# Antibody Fv variants against a bacterial cupin domain

Target cupin domain: MAQAKATRLIDDARVLVTRFDFGPGDETGHHVHALPYVIVPLTDGLLRIADDTGTISETALQMGVPYSRPAGVSHNVINGADAPLSFMEIEIKT

Starting Fv: VH: QVQLVQSGAEVKKPGASVKVSCKAFGYTFTSYTIHWVRQAPGQGLEWVGWIAPYVGKTRYAQKFQGRVTMTRDTSISTAYMELSRLRSDDTAVYYCARQERHYFRDLDSWGQGTMVTVSS VL: DIQMTQSPSSVSASVGDRVTIACQASQYIYNNLNWYQQRPGKAPQLLIYAANNLQSGVPSRFSGSGSGTDFTLTINSLQPEDFATYYCQQGYSKSLTFGGGTKLEIK

The two are predicted to dock like this:
Amino acid sequence: MAQAKATRLIDDARVLVTRFDFGPGDETGHHVHALPYVIVPLTDGLLRIADDTGTISETALQMGVPYSRPAGVSHNVINGADAPLSFMEIEIKT
Amino acid sequence: QVQLVQSGAEVKKPGASVKVSCKAFGYTFTSYTIHWVRQAPGQGLEWVGWIAPYVGKTRYAQKFQGRVTMTRDTSISTAYMELSRLRSDDTAVYYCARQERHYFRDLDSWGQGTMVTVSS
Amino acid sequence: DIQMTQSPSSVSASVGDRVTIACQASQYIYNNLNWYQQRPGKAPQLLIYAANNLQSGVPSRFSGSGSGTDFTLTINSLQPEDFATYYCQQGYSKSLTFGGGTKLEIK
């Protein structure tokens, strides 16, 4: 059980792109997204997400099937599966 | 270069309110969370709360809940912290600081600080 | 809230010394630990993020180590400008908390 590895890949005037790699049970820690963002799964997987109220939800990831989230999302993101999990996070500046 | 410039020192009486400003330069203001941290004379650092300027979402330390309000004006790249019902133990330097990374919450740029003195 | 305990609260050292400052979290925070330097009369400055990553512009004599609950800031070959107060800060929980600080004084 460790913290997810975060690797910044792009930082320009329009976007911030970060790759996240999780071993089983790894988590990001609690954070708030200052920007709206897109998640692009690099693996299949399952996320367990703890929000500000303590509510846990699960999100299934399908490799290559993206989804978006608004600015202000505040949560802790956990790999809920027994296998490694990775995704790209694309934060939109403009 | 990233710079945060705060409003000047304030002297207040107990029971009053104070509003401190923090103007951002050299980066896209709405892209980064702003934290407020205070330091009483001779003491350590104490987190007050944060604001995410894109949507205006805030979170406050439990100690300040109900007395602090954080706002921003995106048209002038400025964040504000208002603290009400001031007490003498609110005397402190109040800093704004920019959060670089949402996943580590490291504060990479700090304002110069605003001294708020509360005296009877 | 997560309590951060720094030790020692102060240390006296000479230029050229190796100094180690400890920070302990009241619960597991992985590597979500940042270190700051504060010179007298100045705002804090970020030294190290995520336990062991040097912030841009920070001299290589500074290093961080640790994970989980126990963290260490090390200054190798202390310089005159390093006499300051050092704070750790956790970024794991919903709220941020700082250690009580370690004042580094010239012997």

The site centers on target residues G29 to P36, flanked by the N-terminal segment, the strand residues T18 and F20, and the loops around D52 and A71. Numbering runs sequentially along each chain and follows no antibody scheme. All structures here are modeled, so every effect on binding is a prediction, not a measurement.

Each round mutates the template, meaning the best design so far, beginning with the starting Fv.

## CDR-H1 and CDR-H3

Round 1 makes heavy-chain S31Y, at a serine resting against target L35. The variant is predicted to bind about as well as the template and is not kept. The tyrosine holds L35 and reaches target K93, while heavy-chain Y103 loses target T18, so the changes may offset each other.

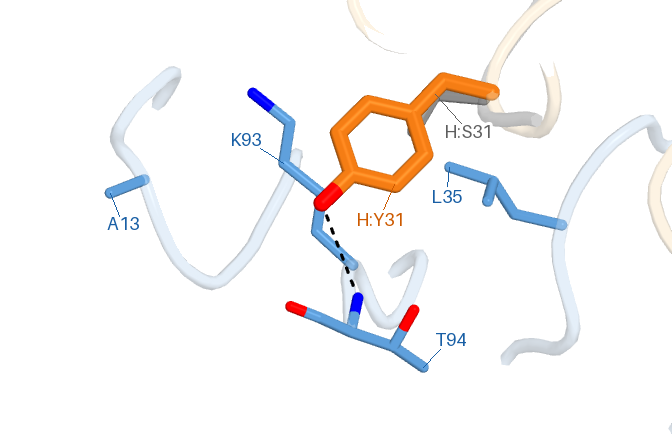
Heavy-chain S31Y, with the old side chain in gray, the new one in orange, and target A13, L35, K93 and T94 in blue. Here and below, any dashes link polar atoms that lie close in one sampled model; the description keeps to bonds found in a majority of the models.

Round 2 makes heavy-chain Y103R/F104N. The tyrosine lies on target A6, T18 and F20, and the phenylalanine on target Q3. In the model, the pair badly underperforms the template. No reliable bound structure emerges. Removing aromatic surface plausibly hurts, though neither mutation can be blamed alone.

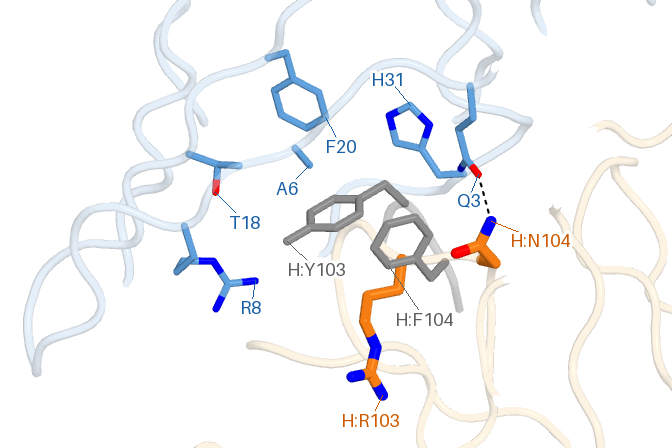
Heavy-chain Y103R/F104N with target Q3, A6, T18 and F20.

Round 3 pairs heavy-chain Y103R with light-chain S93P, replacing the same tyrosine and a serine that grazes target H30. The predicted binding outlook is strongly negative, and the docking is again uncertain. The shared mutation suggests that arginine suits the largely nonpolar patch poorly, but proline could also distort CDR-L3.

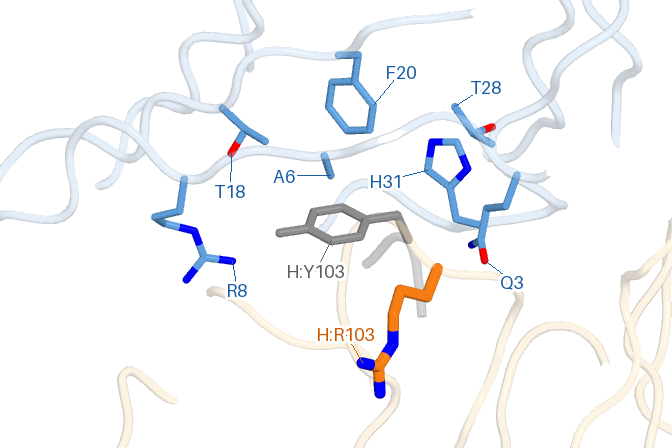
Heavy-chain Y103R with target A6, R8, T18 and F20.

## Around the target's H30 to P36 segment

Round 4 combines heavy-chain K57R with light-chain Y92P. The lysine forms a salt bridge with target D52 and a hydrogen bond to the target G72 backbone. The tyrosine hydrogen-bonds to target E27, covers G29 and pairs backbone to backbone with H30. Against the template, the computed outcome is a large loss, with no dependable pose. Proline has neither a ring hydroxyl nor a backbone NH to donate, which makes it a suspect, but arginine may contribute too.

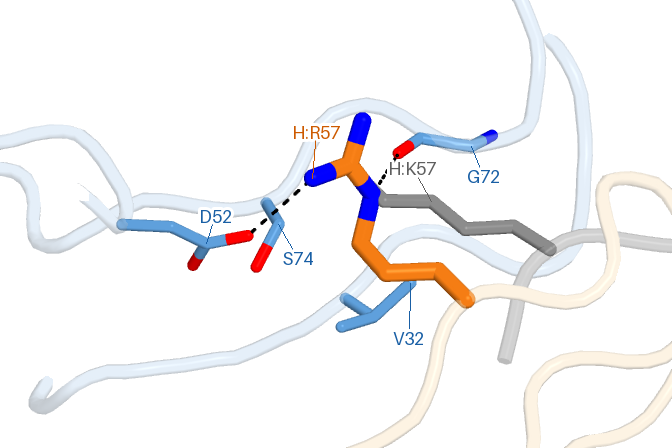
Heavy-chain K57R with target V32, D52, G72 and S74.

Round 5 makes heavy-chain H102S, where histidine sits against target H31 and H33 and hydrogen-bonds to E89. From what the model says, the mutation likely diminishes binding. The variant cannot be placed with confidence. This template may depend on the histidine's reach to stay seated.

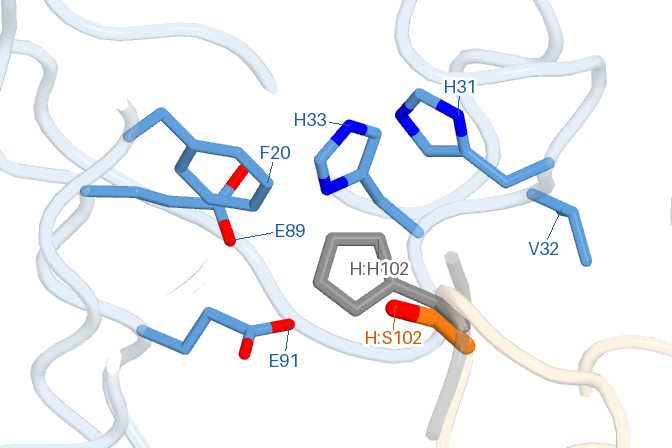
Heavy-chain H102S with target H31, H33 and E89.

Round 6 makes heavy-chain Y54I, at a ring lying across target P36 and A71. The variant is predicted to bind far worse, and its contacts remain unresolved. Aromatic rings stack well on proline, and a branched isoleucine probably cannot supply that flat face.

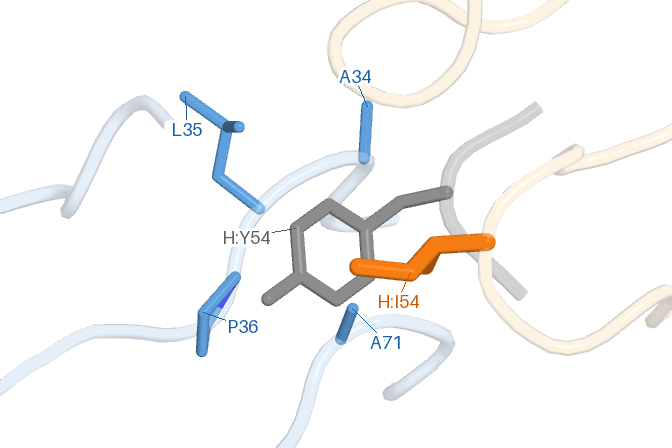
Heavy-chain Y54I with target A34, L35, P36 and A71.

Round 7 makes light-chain K94H. The lysine runs along target H30 and D52 and hydrogen-bonds to the D52 backbone. The modeled variant underperforms the template and has no settled pose. One possibility is that the rigid histidine ring fits awkwardly where a flexible chain can adjust.

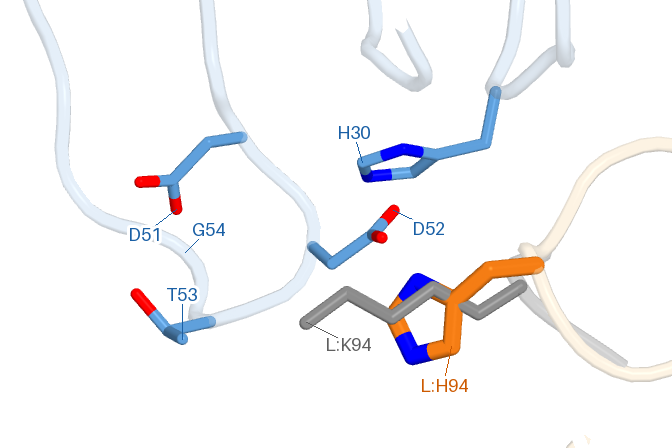
Light-chain K94H with target H30, D51, D52 and T53.

Round 8 makes heavy-chain A52V, at an alanine with no consistent target contact. The predicted binding outlook is strongly positive, and the variant becomes the template. Valine reaches target V32 and A34. Its extra methyl groups likely fill a gap and shield these nonpolar side chains from water.

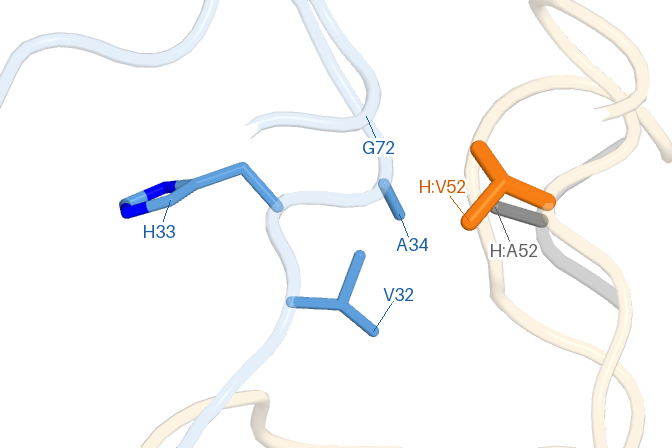
Heavy-chain A52V with target V32, H33, A34 and G72.

Round 9 makes heavy-chain T28Q/Y103H. The threonine has no lasting contact, while the tyrosine covers target A6, T18 and F20 and, in this template, hydrogen-bonds to R8. The computed outcome is a wash, so the template stands. Glutamine reaches target K93. Histidine keeps target A6 and F20, gives up T18 and R8, and bonds through its backbone to Q3. Another ring may be adequate here, unless the glutamine is masking a cost.

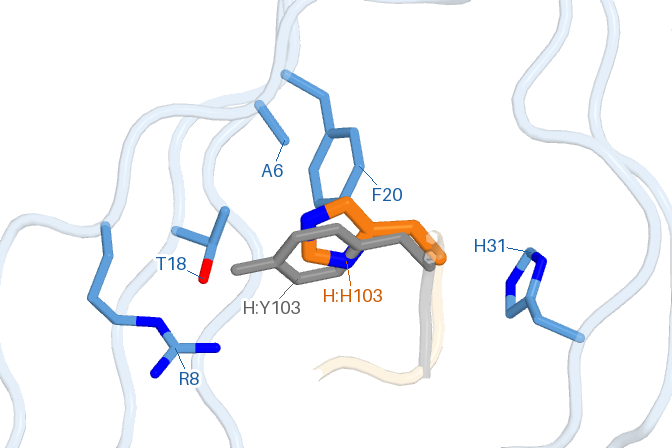
Heavy-chain Y103H with target A6, R8, T18 and F20.

Round 10 repeats heavy-chain H102S, now with A52V present. The histidine still meets target H31, H33 and E89. According to the model, the mutation likely leaves binding about the same, and it is not kept. Serine only skims target H30 to V32, and heavy-chain E100 is no longer close to the like charge of target D11. That relief, or the support of heavy-chain V52, may explain the difference from round 5.

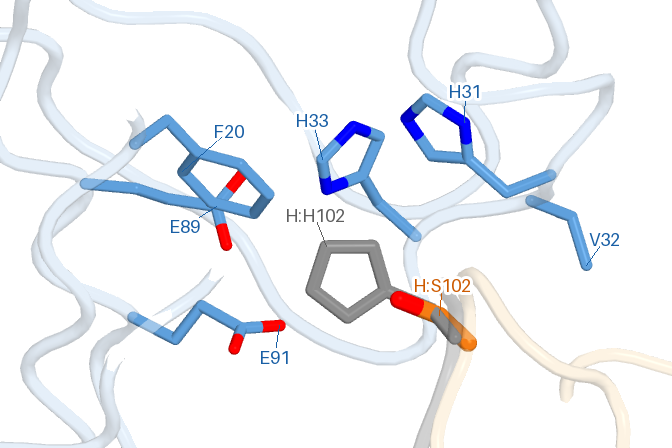
Heavy-chain H102S with target H31, V32, H33 and E89.

## CDR-H2 and CDR-H1

Round 11 makes heavy-chain V55Y, at a valine tucked against target A71. The variant is predicted to bind much worse. The model offers no trustworthy complex, but tyrosine may be too bulky for the space beside this target loop.

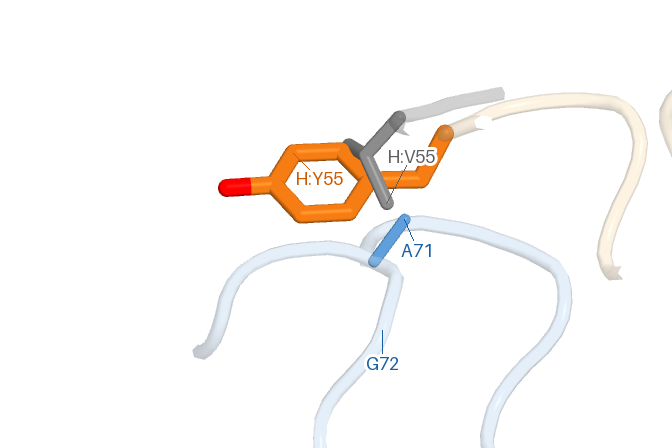
Heavy-chain V55Y with target A71 and G72.

Round 12 makes heavy-chain S31Y/T33V. The serine contacts target L35, and the threonine brushes target V32 and A34. The pair is predicted to outperform the template and is carried forward. Tyrosine lies against target L35 and K93 and hydrogen-bonds to the K93 backbone, while the new valine settles onto target V32 and A34.

Nearby, heavy-chain W50 gains target S74, heavy-chain V52 trades target V32 for G72, and heavy-chain H102 loses target H33. The close approach of heavy-chain E100 to target D11 also disappears. Exchanging threonine's hydroxyl for a methyl plausibly suits the nonpolar patch. However, S31Y is tested alone only on an earlier template, so the credit stays with the pair.

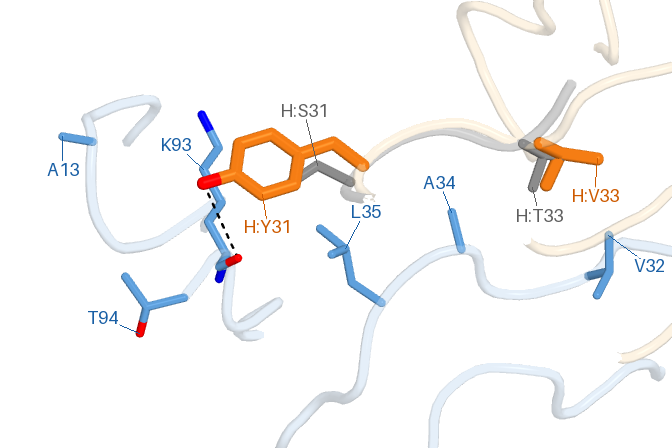
Heavy-chain S31Y/T33V with target V32, A34, L35 and K93.

Round 13 makes heavy-chain Y32R, at a tyrosine in marginal contact with target A34. The predicted binding outlook is neutral, and the template stays. Arginine just reaches target L16 and A34, while packing elsewhere shows both gains and losses. This side chain probably contributes little to the interface.

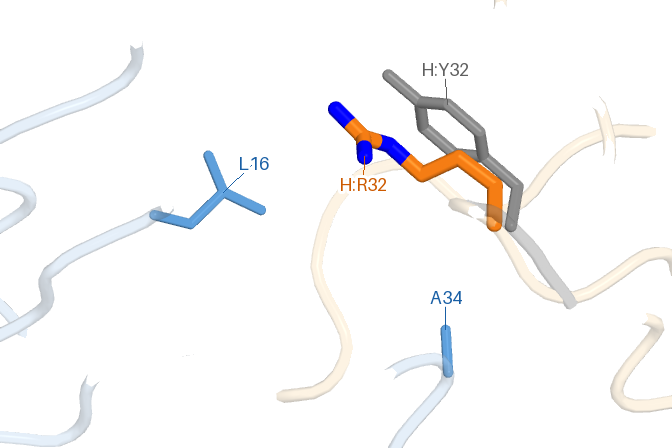
Heavy-chain Y32R with target L16 and A34.

Round 14 makes heavy-chain V52T, where valine now presses on target A34 and G72. Relative to the template, the computed outcome is a loss. Threonine makes only glancing contact with target V32, H33 and G72. The side chains are similar in shape, so the position likely needs nonpolar character as well as size.

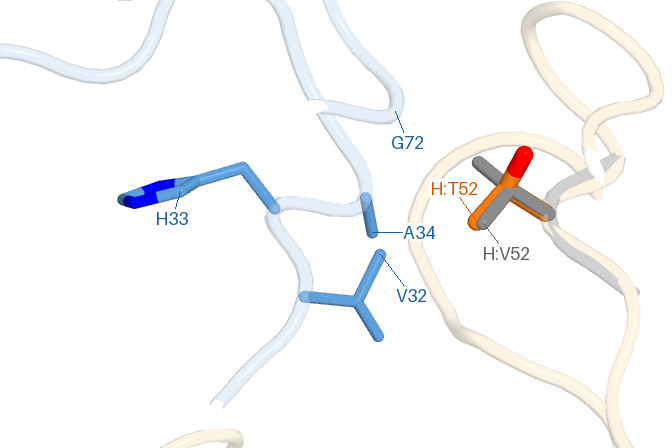
Heavy-chain V52T with target V32, H33, A34 and G72.

Round 15 makes heavy-chain Y32N, returning to the tyrosine that brushes target A34. The model indicates little effect on binding, and the mutation is not kept. Asparagine touches A34 just as lightly. Heavy-chain Y31 loses its hydrogen bond to target K93 and heavy-chain W50 loses target S74, which suggests that neither contact is essential.

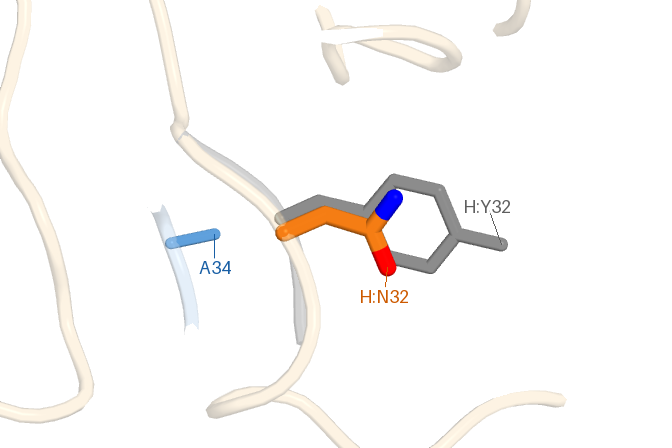
Heavy-chain Y32N with target A34.

Round 16 makes heavy-chain V55W, again at the valine against target A71. The variant is expected to bind far worse, and its placement is unreliable. Together with V55Y, this points to a space too tight for a large aromatic ring.

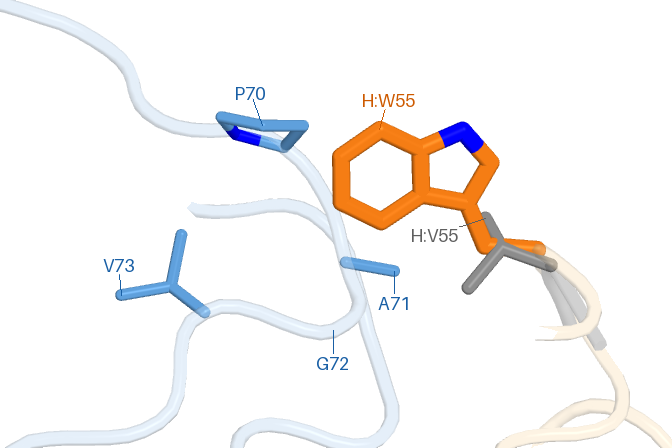
Heavy-chain V55W with target P70, A71, G72 and V73.

## CDR-H3 and CDR-L3

Round 17 makes heavy-chain Q99E, at a glutamine that only grazes target V32. In the model, the variant outperforms the template and replaces it. Glutamate touches V32 no more firmly, so its own contacts do not explain the gain. Heavy-chain Y103 trades target T28 for A6, and heavy-chain R105 gains packing against target H31. The new charge may help arrange CDR-H3.

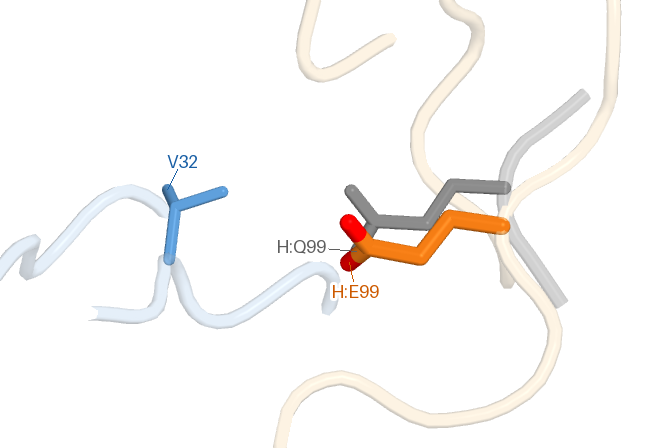
Heavy-chain Q99E with target V32.

Round 18 makes light-chain K94A, removing the lysine that lies along target H30 and D52 and bonds to the D52 backbone. The computed outcome against the template is a wash, and lysine stays. Alanine retains only H30, so the lysine's D52 contacts appear dispensable here. The loss with K94H may therefore reflect histidine's fit, although the templates differ.

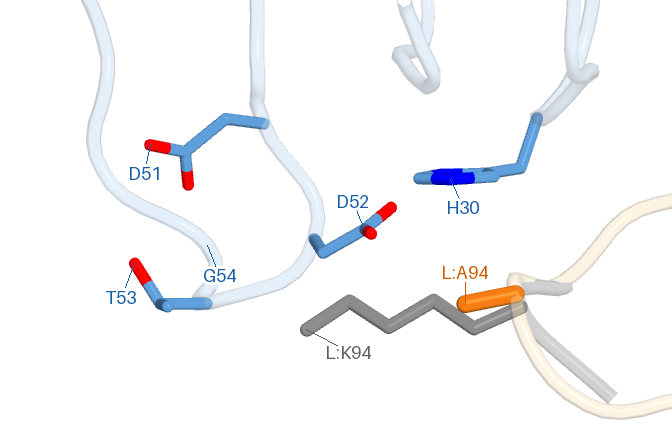
Light-chain K94A with target H30, D51, D52 and T53.

## The whole interface

The best design comes from round 17 and carries heavy-chain S31Y/T33V/A52V/Q99E with an unchanged light chain. It is predicted to bind far better than the starting Fv, and its interface is modeled with confidence.

Final Fv: VH: QVQLVQSGAEVKKPGASVKVSCKAFGYTFTYYVIHWVRQAPGQGLEWVGWIVPYVGKTRYAQKFQGRVTMTRDTSISTAYMELSRLRSDDTAVYYCAREERHYFRDLDSWGQGTMVTVSS VL: DIQMTQSPSSVSASVGDRVTIACQASQYIYNNLNWYQQRPGKAPQLLIYAANNLQSGVPSRFSGSGSGTDFTLTINSLQPEDFATYYCQQGYSKSLTFGGGTKLEIK

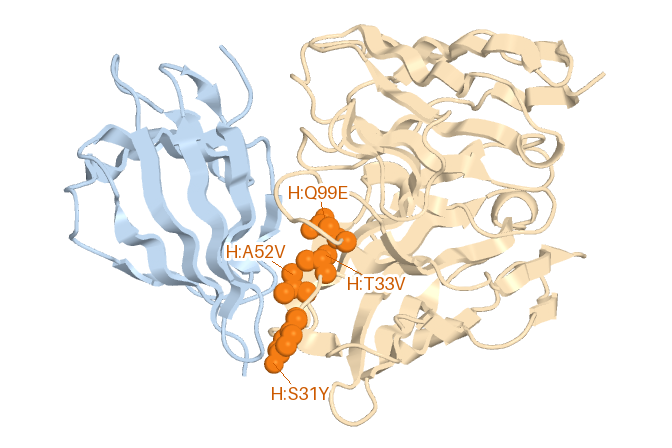
The final complex, with the target in pale blue, the binder in pale orange, and the side chains that differ from the start as orange spheres.

The predictions favor compact nonpolar side chains over target V32 and A34. Valine at heavy-chain 52 is the clearest case, ahead of both alanine and threonine. Heavy-chain W50 and V33 share that patch, with V33 favored in combination with heavy-chain Y31 over target L35 and K93. Beside it, the models prefer an aromatic ring at heavy-chain 54 against target P36 and a small side chain such as valine at heavy-chain 55 against target A71. Glutamate is favored at heavy-chain 99, probably for an indirect reason.

Around this core, heavy-chain Y103 covers target A6, T18 and F20, and heavy-chain K57 and R59 offer positive charge to target D52. Light-chain Y30 and Y92 hydrogen-bond to target E27, while light-chain Y92 and heavy-chain R105 hold the target H30 backbone. These contacts persist in the final model, though no single mutation isolates their value. Heavy-chain 32 is tolerant, and small residues at heavy-chain 102 and light-chain 94 are each accepted in a later template.

The predictions disfavor large rings at heavy-chain 55, isoleucine at heavy-chain 54, a hydroxyl at heavy-chain 52 and histidine at light-chain 94. Heavy-chain Y103R and light-chain Y92P also look risky, though both are seen only alongside other mutations.